Antibody variants against a stress-response A/B barrel protein

The target is a stress-response A/B barrel domain-containing protein: MTVYHVVLFRLKQGVTSAQLSAWKNTSQGMVGKIPGLISLHANSPLPISVPRAKGFDYGLVAVLESPGHVEGYSKHPVHLESQKLRMELCEDTLAYDLEFEPPTREKKD

The starting antibody Fv, numbered sequentially along each chain, is: VH: QVQLQQWGAGLLKPSETLSLTCAVYGGSFNNFRISWIRQPPGKGLEWIGEIYPAGGTYYNPSLKSRVTMSVDTSKNQFSLKVSSVTAADTAVYFCARTDLEYRERTVWGKGTTVTVSS VL: QSVLTQPPSASGTPGQRVSISCSGSSSNIGLSGVWWYQQLPGTAPKLLIFENKRRPSGVPDRFSGSKSGTSASLAISGLRSEDEADYYCAAFDASLNARVFGTGTKVTVL

Folding the sequences together gives this model.
């Protein structure tokens, strides 16, 4: 079944919007290069969520085809480039993988 | 809606390079993969590998040393090459397109018969 | 490399239920969704079941899939003559970092 790979980050002090954009672009560029990586989105929390975010101030959701794709994603050379930027910019991370059955789509004619 | 056309050389001699092309018409331009699968006469399906429009390539470990896949993004054409062919490479070669978001939307080409003379 | 093992054949009479097993491992069926393909004689395979039990639009509900542990099964209820075909399971294998097909099962309608 499909996996939501959820990662929350605490950014180091002084991280700029230019650095975040470069990291976001590098991470989004992994789509179409890694087996089973369906989509990836990263952004700051919505303002309404900040009081409950426990200090996490950046987040990422990657959609993977199956649990079997998680290890290959994490070890992929293209992912290692994004991971290098993460280690430069982030003080802490929390990862949480959710497996689910995708909802049934409406039939097409 | 999505259609695949396949072409390439059908008769090869041992040691030659097999070269096949799969053209994709319709569907999304970026959110899919192309798989190559072969089937020797009277035998089962063997996954050769897959390629993504951004150029990511992944190969069956048993074939990896001889297989190259590439994409011409301007034409939505996907190529398979298998070097140093032998009679064991005689098969029908299929390409298949899988939408990454709607994976039930998997379309197969009609196949290309490749014969390697003995 | 036959990582997924299927019986070579199965048979039934019209109206019967036929089941096809697919035996894998913890690195494939244990972690990833199982896909089933139908191949009518002389044609390309067609997707029949995806992600263990889900049917694409246009596939009759008499085709059903299930998965338990490292094994999967395809069931055909109300068997019809047009169901005579070869059936292949498939899955992603995490240890090989590759997709694998089952050995194939020829279904004969008697």
């Amino acid at each position: 079944m499909t996996v939501y790979h959820v990662v929350l980050f605490r950014l180091k002090q002084g991280v700029t919007s230019a650095q975040l954009s470069a990291w976001k672009n590098t991470s989004q560029g992994m789509v179409g290069k890694i087996p089973g990586l369906i989509s990836l989105h990263a952004n700051s929390p919505l303002p309404i969520s900040v009081p409950r975010a426990k200090g996490f101030d950046y987040g990422l959701v990657a959609v993977l085809e199956s649990p079997g794709h998680v290890e290959g994603y994490s070890k992929h050379p293209v992912h290692l480039e994004s991971q290098k930027l993460r280690m430069e910019l982030c003080e802490d991370t929390l990862a949480y993988d959710l497996e689910f059955e995708p909802p049934t789509r409406e039939k097409k004619d | 809606q999505v259609q695949l056309q396949q072409w390439g050389a059908g008769l090869l001699k041992p040691s030659e390079t097999l070269s096949l092309t799969c053209a994709v018409y319709g569907g999304s331009f970026n959110n899919f993969r192309i798989s190559w699968i072969r089937q020797p006469p009277g035998k089962g399906l063997e996954w050769i590998g897959e390629i993504y429009p951004a150029g990511g390539t992944y190969y069956n470990p048993s074939l990896k040393s001889r297989v190259t896949m590439s994409v011409d993004t301007s034409k939505n054409q996907f190529s398979l090459k298998v070097s140093s062919v032998t009679a064991a490479d005689t098969a029908v070669y299929f390409c298949a397109r899988t939408d990454l978001e709607y994976r039930e939307r998997t379309v197969w080409g009609k196949g290309t018969t490749v014969t390697v003379s003995s | 490399q036959s990582v997924l093992t299927q019986p070579p054949s199965a048979s039934g009479t019209p109206g019967q239920r036929v089941s096809i097993s697919c035996s894998g491992s913890s690195s494939n069926i244990g972690l990833s969704g199982v896909w089933w393909y139908q191949q009518l004689p002389g044609t390309a395979p067609k997707l029949l079941i995806f992600e263990n039990k889900r049917r694409p639009s246009g596939v009759p509900d008499r085709f059903s899939g299930s998965k338990s542990g490292t094994s999967a099964s395809l069931a055909i209820s109300g068997l019809r003559s047009e169901d005579e075909a070869d059936y292949y399971c498939a899955a992603f294998d995490a240890s090989l970092n590759a997709r694998v097909f089952g050995t194939g099962t020829k279904v004969t309608v008697l």

All structures and binding effects described here are computed predictions that experiments would have to confirm.

Light F92, in CDR-L3, rests against target G68 and H69. What does light F92Y do to the parent, meaning the best design so far? Predicted binding stays about the same, so the edit is not kept. Tyrosine covers the same two residues, and its extra hydroxyl appears to add nothing useful.

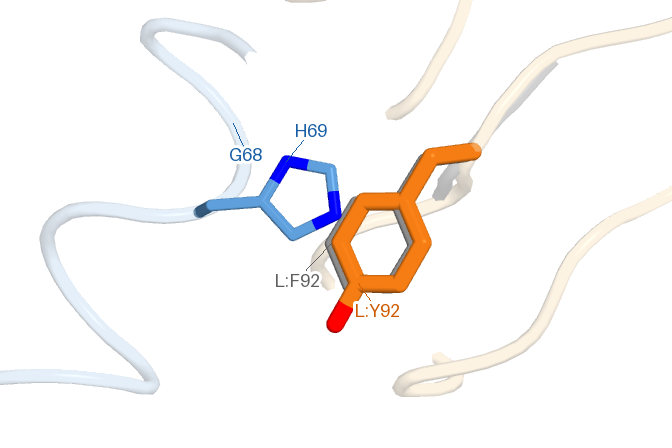
Light F92Y beside target G68 and H69, with the old side chain in gray, the new one in orange and target residues in blue. Each close-up shows one of several predicted models, with close polar atoms joined by dashes; the text follows the consensus of the predictions, so the two can differ.

Light R99, also in CDR-L3, forms a salt bridge with target E65. How does light R99Q fare? It is expected to reduce affinity, and the parent stands. The variant cannot be placed reliably on the target, so its contacts are unknown. Glutamine can form hydrogen bonds but carries no charge, which suggests that the attraction to the glutamate is what goes missing.

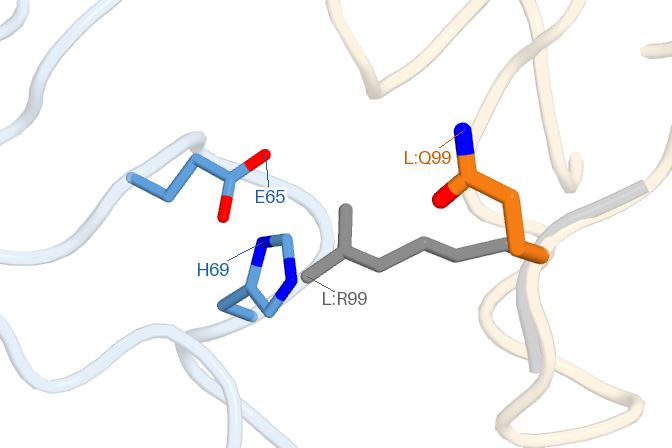
Light R99Q overlaid on the parent's pose, with target E65 and H69.

What if the same partner of target E65 becomes aromatic, through light R99Y? This step is predicted to diminish binding greatly, and arginine stays. Again no dependable bound structure emerges. Both replacements remove the positive charge, and the rigid tyrosine ring may also be harder to accommodate than a flexible glutamine.

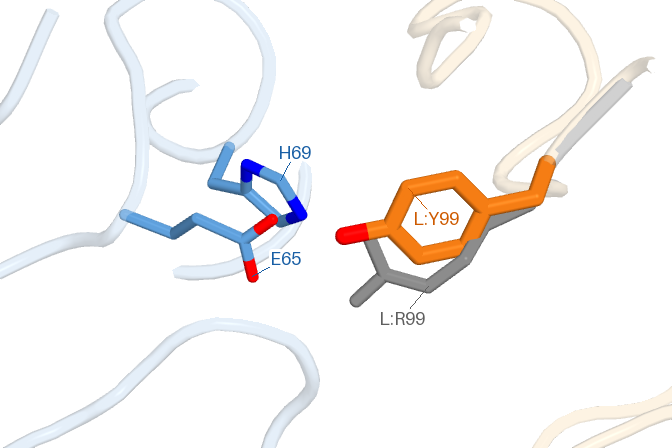
Light R99Y overlaid on the parent's pose, with target E65 and H69.

Heavy G56, in CDR-H2, only grazes target G32 and K33. What follows from heavy G56L? The edit is expected to reduce affinity sharply and is dropped. The bound arrangement is uncertain, but glycine allows close approaches and backbone angles that other residues resist, so leucine may crowd the target or distort the loop.

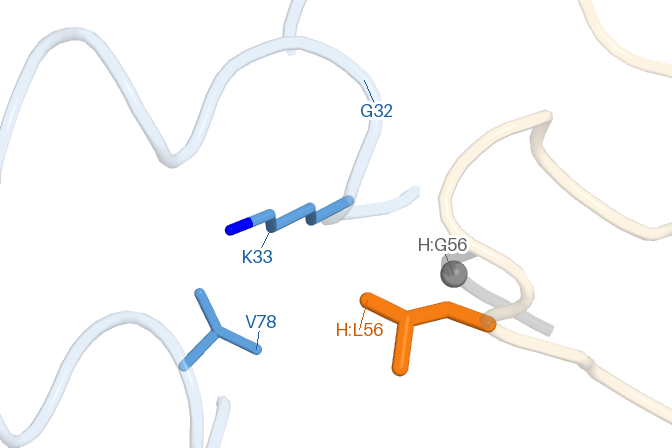
Heavy G56L with target G32, K33 and V78.

The ring of light F92 lies on target G68 and H69. How does a flexible side chain compare, in light F92M? Expected affinity is essentially unchanged, and the parent is retained. Methionine touches the same pair. Elsewhere, light S32 and light E51 gain hydrogen bonds to the backbones of target G68 and M1, respectively, while heavy Y58 loses its bonds to target H76 and the K33 backbone. These shifts may offset one another, and covering this patch does not seem to require a ring.

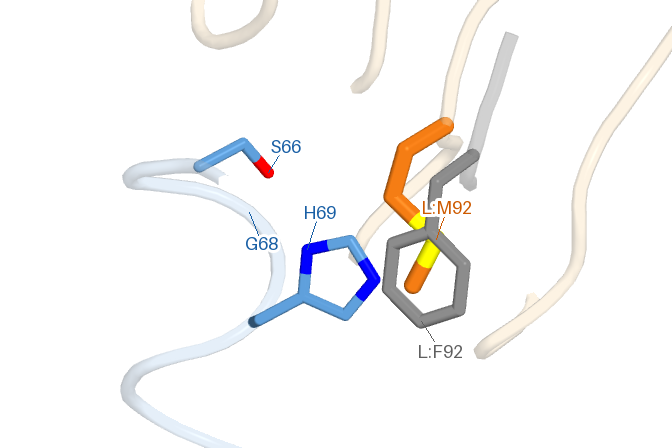
Light F92M with target S66, G68 and H69.

Heavy R33, in CDR-H1, makes its own salt bridge with target E65. What is the effect of heavy R33N? Binding is predicted to diminish greatly, so the edit is set aside. No trustworthy placement is available, but asparagine is short and neutral and cannot form that bridge. Together with the edits at light R99, this suggests that target E65 is best met by a positive charge from each chain.

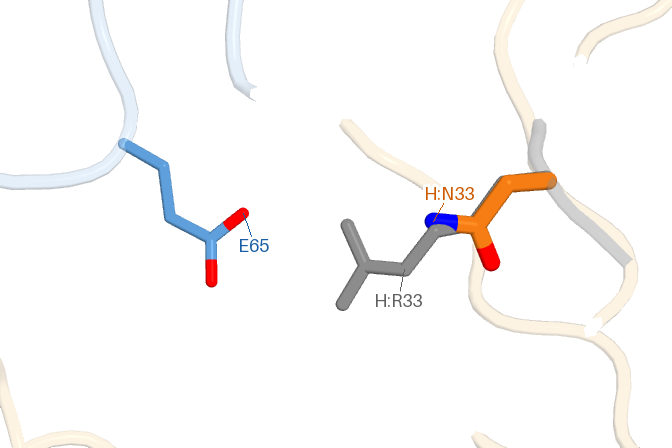
Heavy R33N overlaid on the parent's pose, with target E65.

Light S32, in CDR-L1, forms a hydrogen bond with target S66. Where does light S32L leave the design? It is expected to reduce affinity by a wide margin, and serine remains. How the variant would sit on the target is unclear. Leucine has no hydroxyl for the bond, and it probably brings too much bulk to a close polar contact.

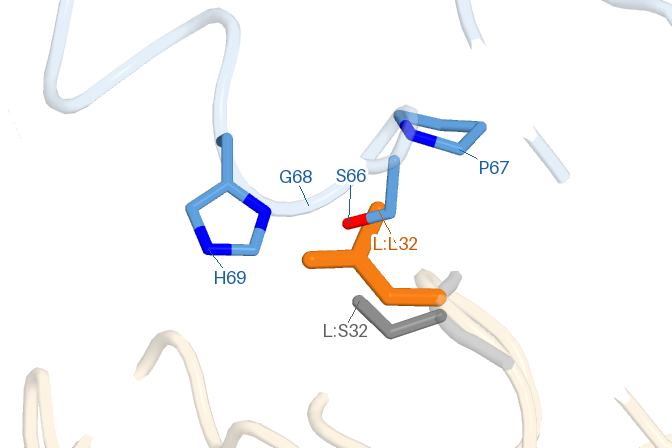
Light S32L overlaid on the parent's pose, with target S66, P67, G68 and H69.

Heavy R103, in CDR-H3, lies against target E65 and forms hydrogen bonds with that residue's backbone and with target T2. What happens with heavy R103L? Predicted binding hardly moves, and the parent stays. Leucine gives up both bonds but still leans on target E65, while light S32 gains a bond to the backbone of target G68. The arginine's bonds may be worth little over bonds to water, or the new contact may compensate.

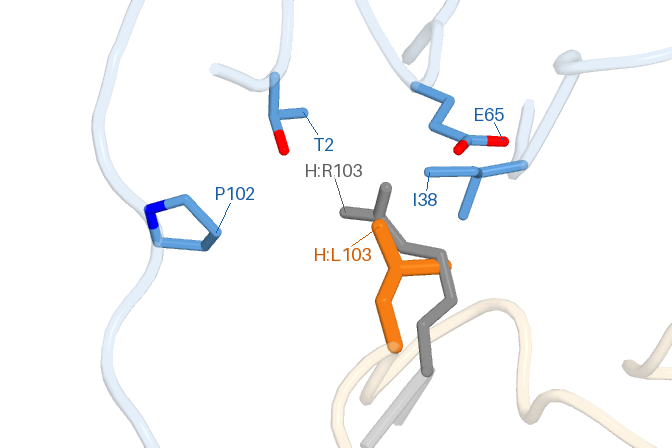
Heavy R103L with target T2, I38, E65 and P102.

Heavy P53, in CDR-H2, has no consistent contact with the target. What does heavy P53Y bring? It is predicted to boost binding, and this variant becomes the parent. The tyrosine settles against target G32, while heavy R103 loses its bond to the backbone of target E65. A glycine leaves the target's backbone accessible to a flat ring, which may explain the gain, although removing proline could also let the loop adjust.

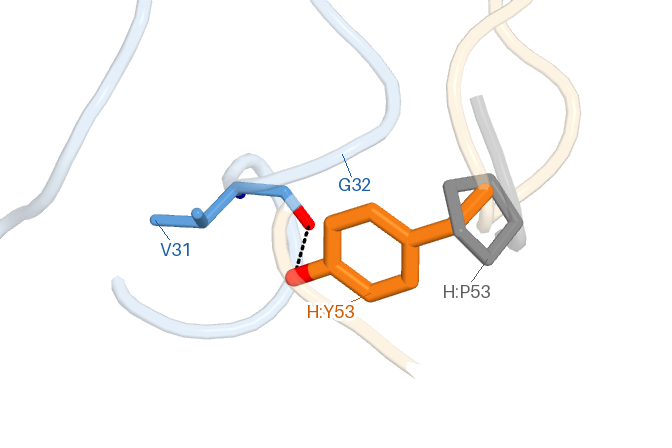
Heavy P53Y with target V31 and G32.

Heavy R105, in CDR-H3, brushes a target arginine that happens to share its number, R105. How does heavy R105W compare with the new parent? This step is expected to reduce affinity severely and is not carried forward. The variant has no reliable bound structure, and so faint an original contact does not explain the loss. One possibility is that tryptophan disturbs the shape of the loop.

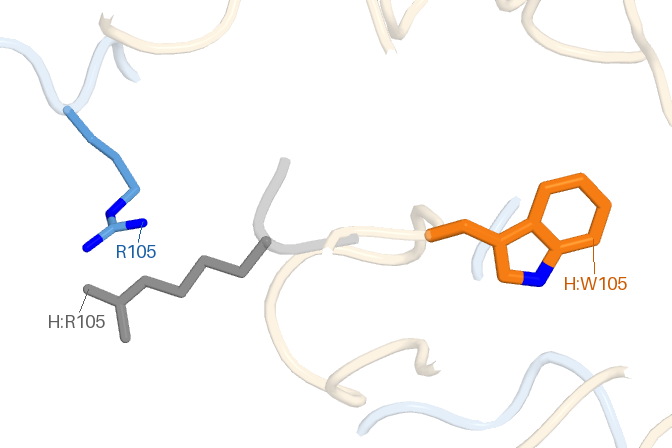
Heavy R105W overlaid on the parent's pose, with target R105.

Light L31, in CDR-L1, sits against target G68. What comes of light L31W? The edit is predicted to diminish binding greatly, so leucine is kept. The new contacts cannot be assigned with confidence. Target G68 belongs to a helical stretch that light F92 and A94 also touch, and there may be too little room among them for tryptophan.

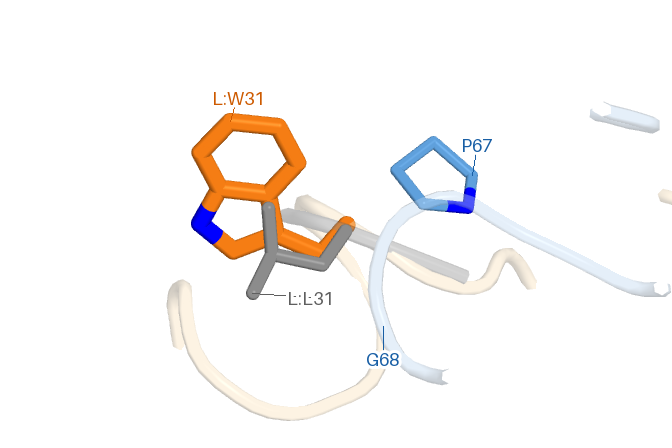
Light L31W with target P67 and G68.

In the current parent, heavy Y58 of CDR-H2 rests on target P35. What does heavy Y58N do? It is expected to enhance affinity greatly, and it joins heavy P53Y in the parent. Asparagine still rests on target P35, so the contacts do not account for the gain. Perhaps the smaller side chain lets the loop fit more comfortably against the target.

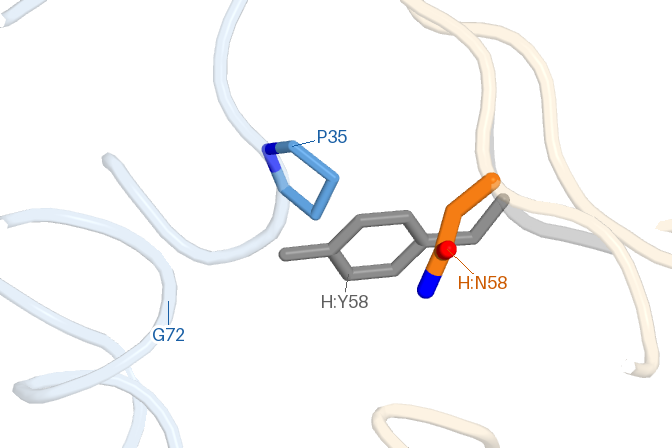
Heavy Y58N with target P35 and G72.

Heavy Y52, in the same loop, spans target G32 and P35 and forms a hydrogen bond with the backbone of target G36. How does heavy Y52E turn out? Binding is predicted to diminish steeply, and the parent stands. Glutamate keeps the target G32 contact and the G36 bond but no longer touches P35, while heavy R103 regains its bond to the backbone of target E65. Aromatic rings pack well on proline, so losing that pairing is a likely cause, and partly burying a charge may add to the cost.

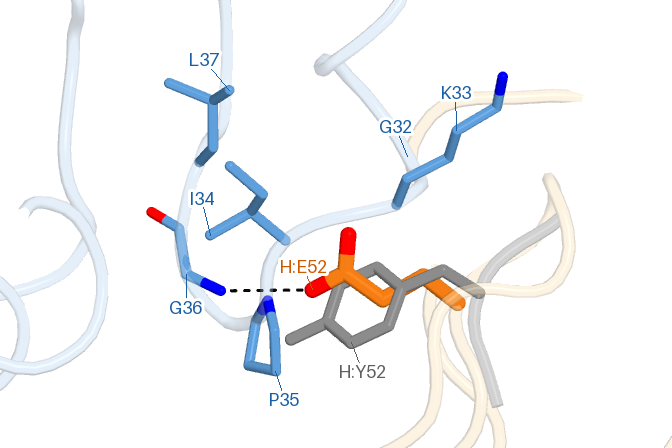
Heavy Y52E with the target loop from G32 to L37.

Heavy N31, in CDR-H1, makes only glancing contact with target I38. What changes with heavy N31S? Affinity is expected to stay about level, and the edit is not adopted. Serine makes no lasting contact with the target, which fits a peripheral position that contributes little with either residue.

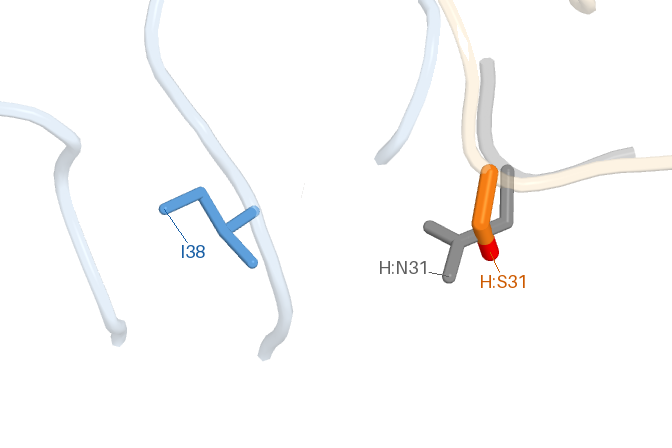
Heavy N31S with target I38.

Heavy Y52 offers a ring to target G32 and P35 and a hydrogen bond to the G36 backbone. What results from heavy Y52S, which retains a hydroxyl? It is expected to reduce affinity greatly, and tyrosine stays. Serine touches target G32 and bonds to its backbone but loses P35 and G36, and light R54 loses its bond to the backbone of target P103. Both replacements of heavy Y52 give up target P35 while still making a hydrogen bond, which points to the ring's packing as the important feature.

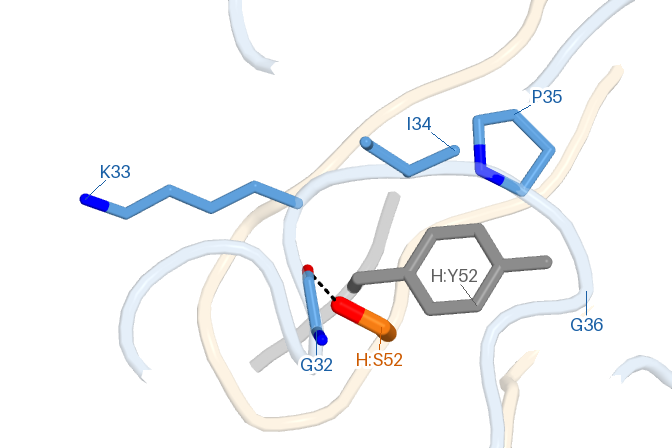
Heavy Y52S with the target loop from G32 to G36.

The best design overall carries heavy P53Y + Y58N, which together are predicted to boost binding greatly over the start: VH: QVQLQQWGAGLLKPSETLSLTCAVYGGSFNNFRISWIRQPPGKGLEWIGEIYYAGGTNYNPSLKSRVTMSVDTSKNQFSLKVSSVTAADTAVYFCARTDLEYRERTVWGKGTTVTVSS VL: QSVLTQPPSASGTPGQRVSISCSGSSSNIGLSGVWWYQQLPGTAPKLLIFENKRRPSGVPDRFSGSKSGTSASLAISGLRSEDEADYYCAAFDASLNARVFGTGTKVTVL

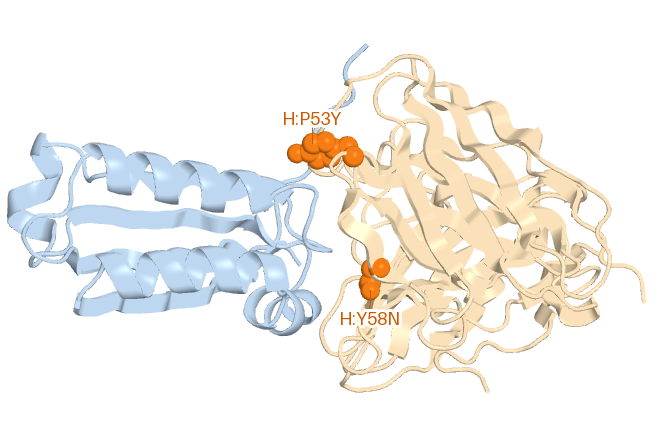
The whole final complex, with the target in pale blue, the binder in pale orange and the side chains from heavy P53Y + Y58N as orange spheres.

The predictions favor a binder that meets target E65 with two arginines, heavy R33 and light R99, and fits CDR-H2 closely to the target loop from G32 to G36. There they favor tyrosines at heavy 52 and 53, the compact asparagine at heavy 58, and glycine at heavy 56, whose backbone bonds to that of target G32 in the final model. Around target S66, G68 and H69, they favor a small hydrogen-bonding residue at light 32 and leucine over tryptophan at light 31. Light K53 pairs with target E101 and light R54 bonds to the backbones of target P102 and P103, though no step tests either.

There is more freedom at light 92, where phenylalanine, tyrosine and methionine perform alike, while heavy 103 tolerates leucine and heavy 31 tolerates serine. The predictions argue against neutralizing either salt bridge to target E65, removing the ring of heavy Y52, or introducing bulky hydrophobic side chains at heavy 56, heavy 105, light 31 or light 32.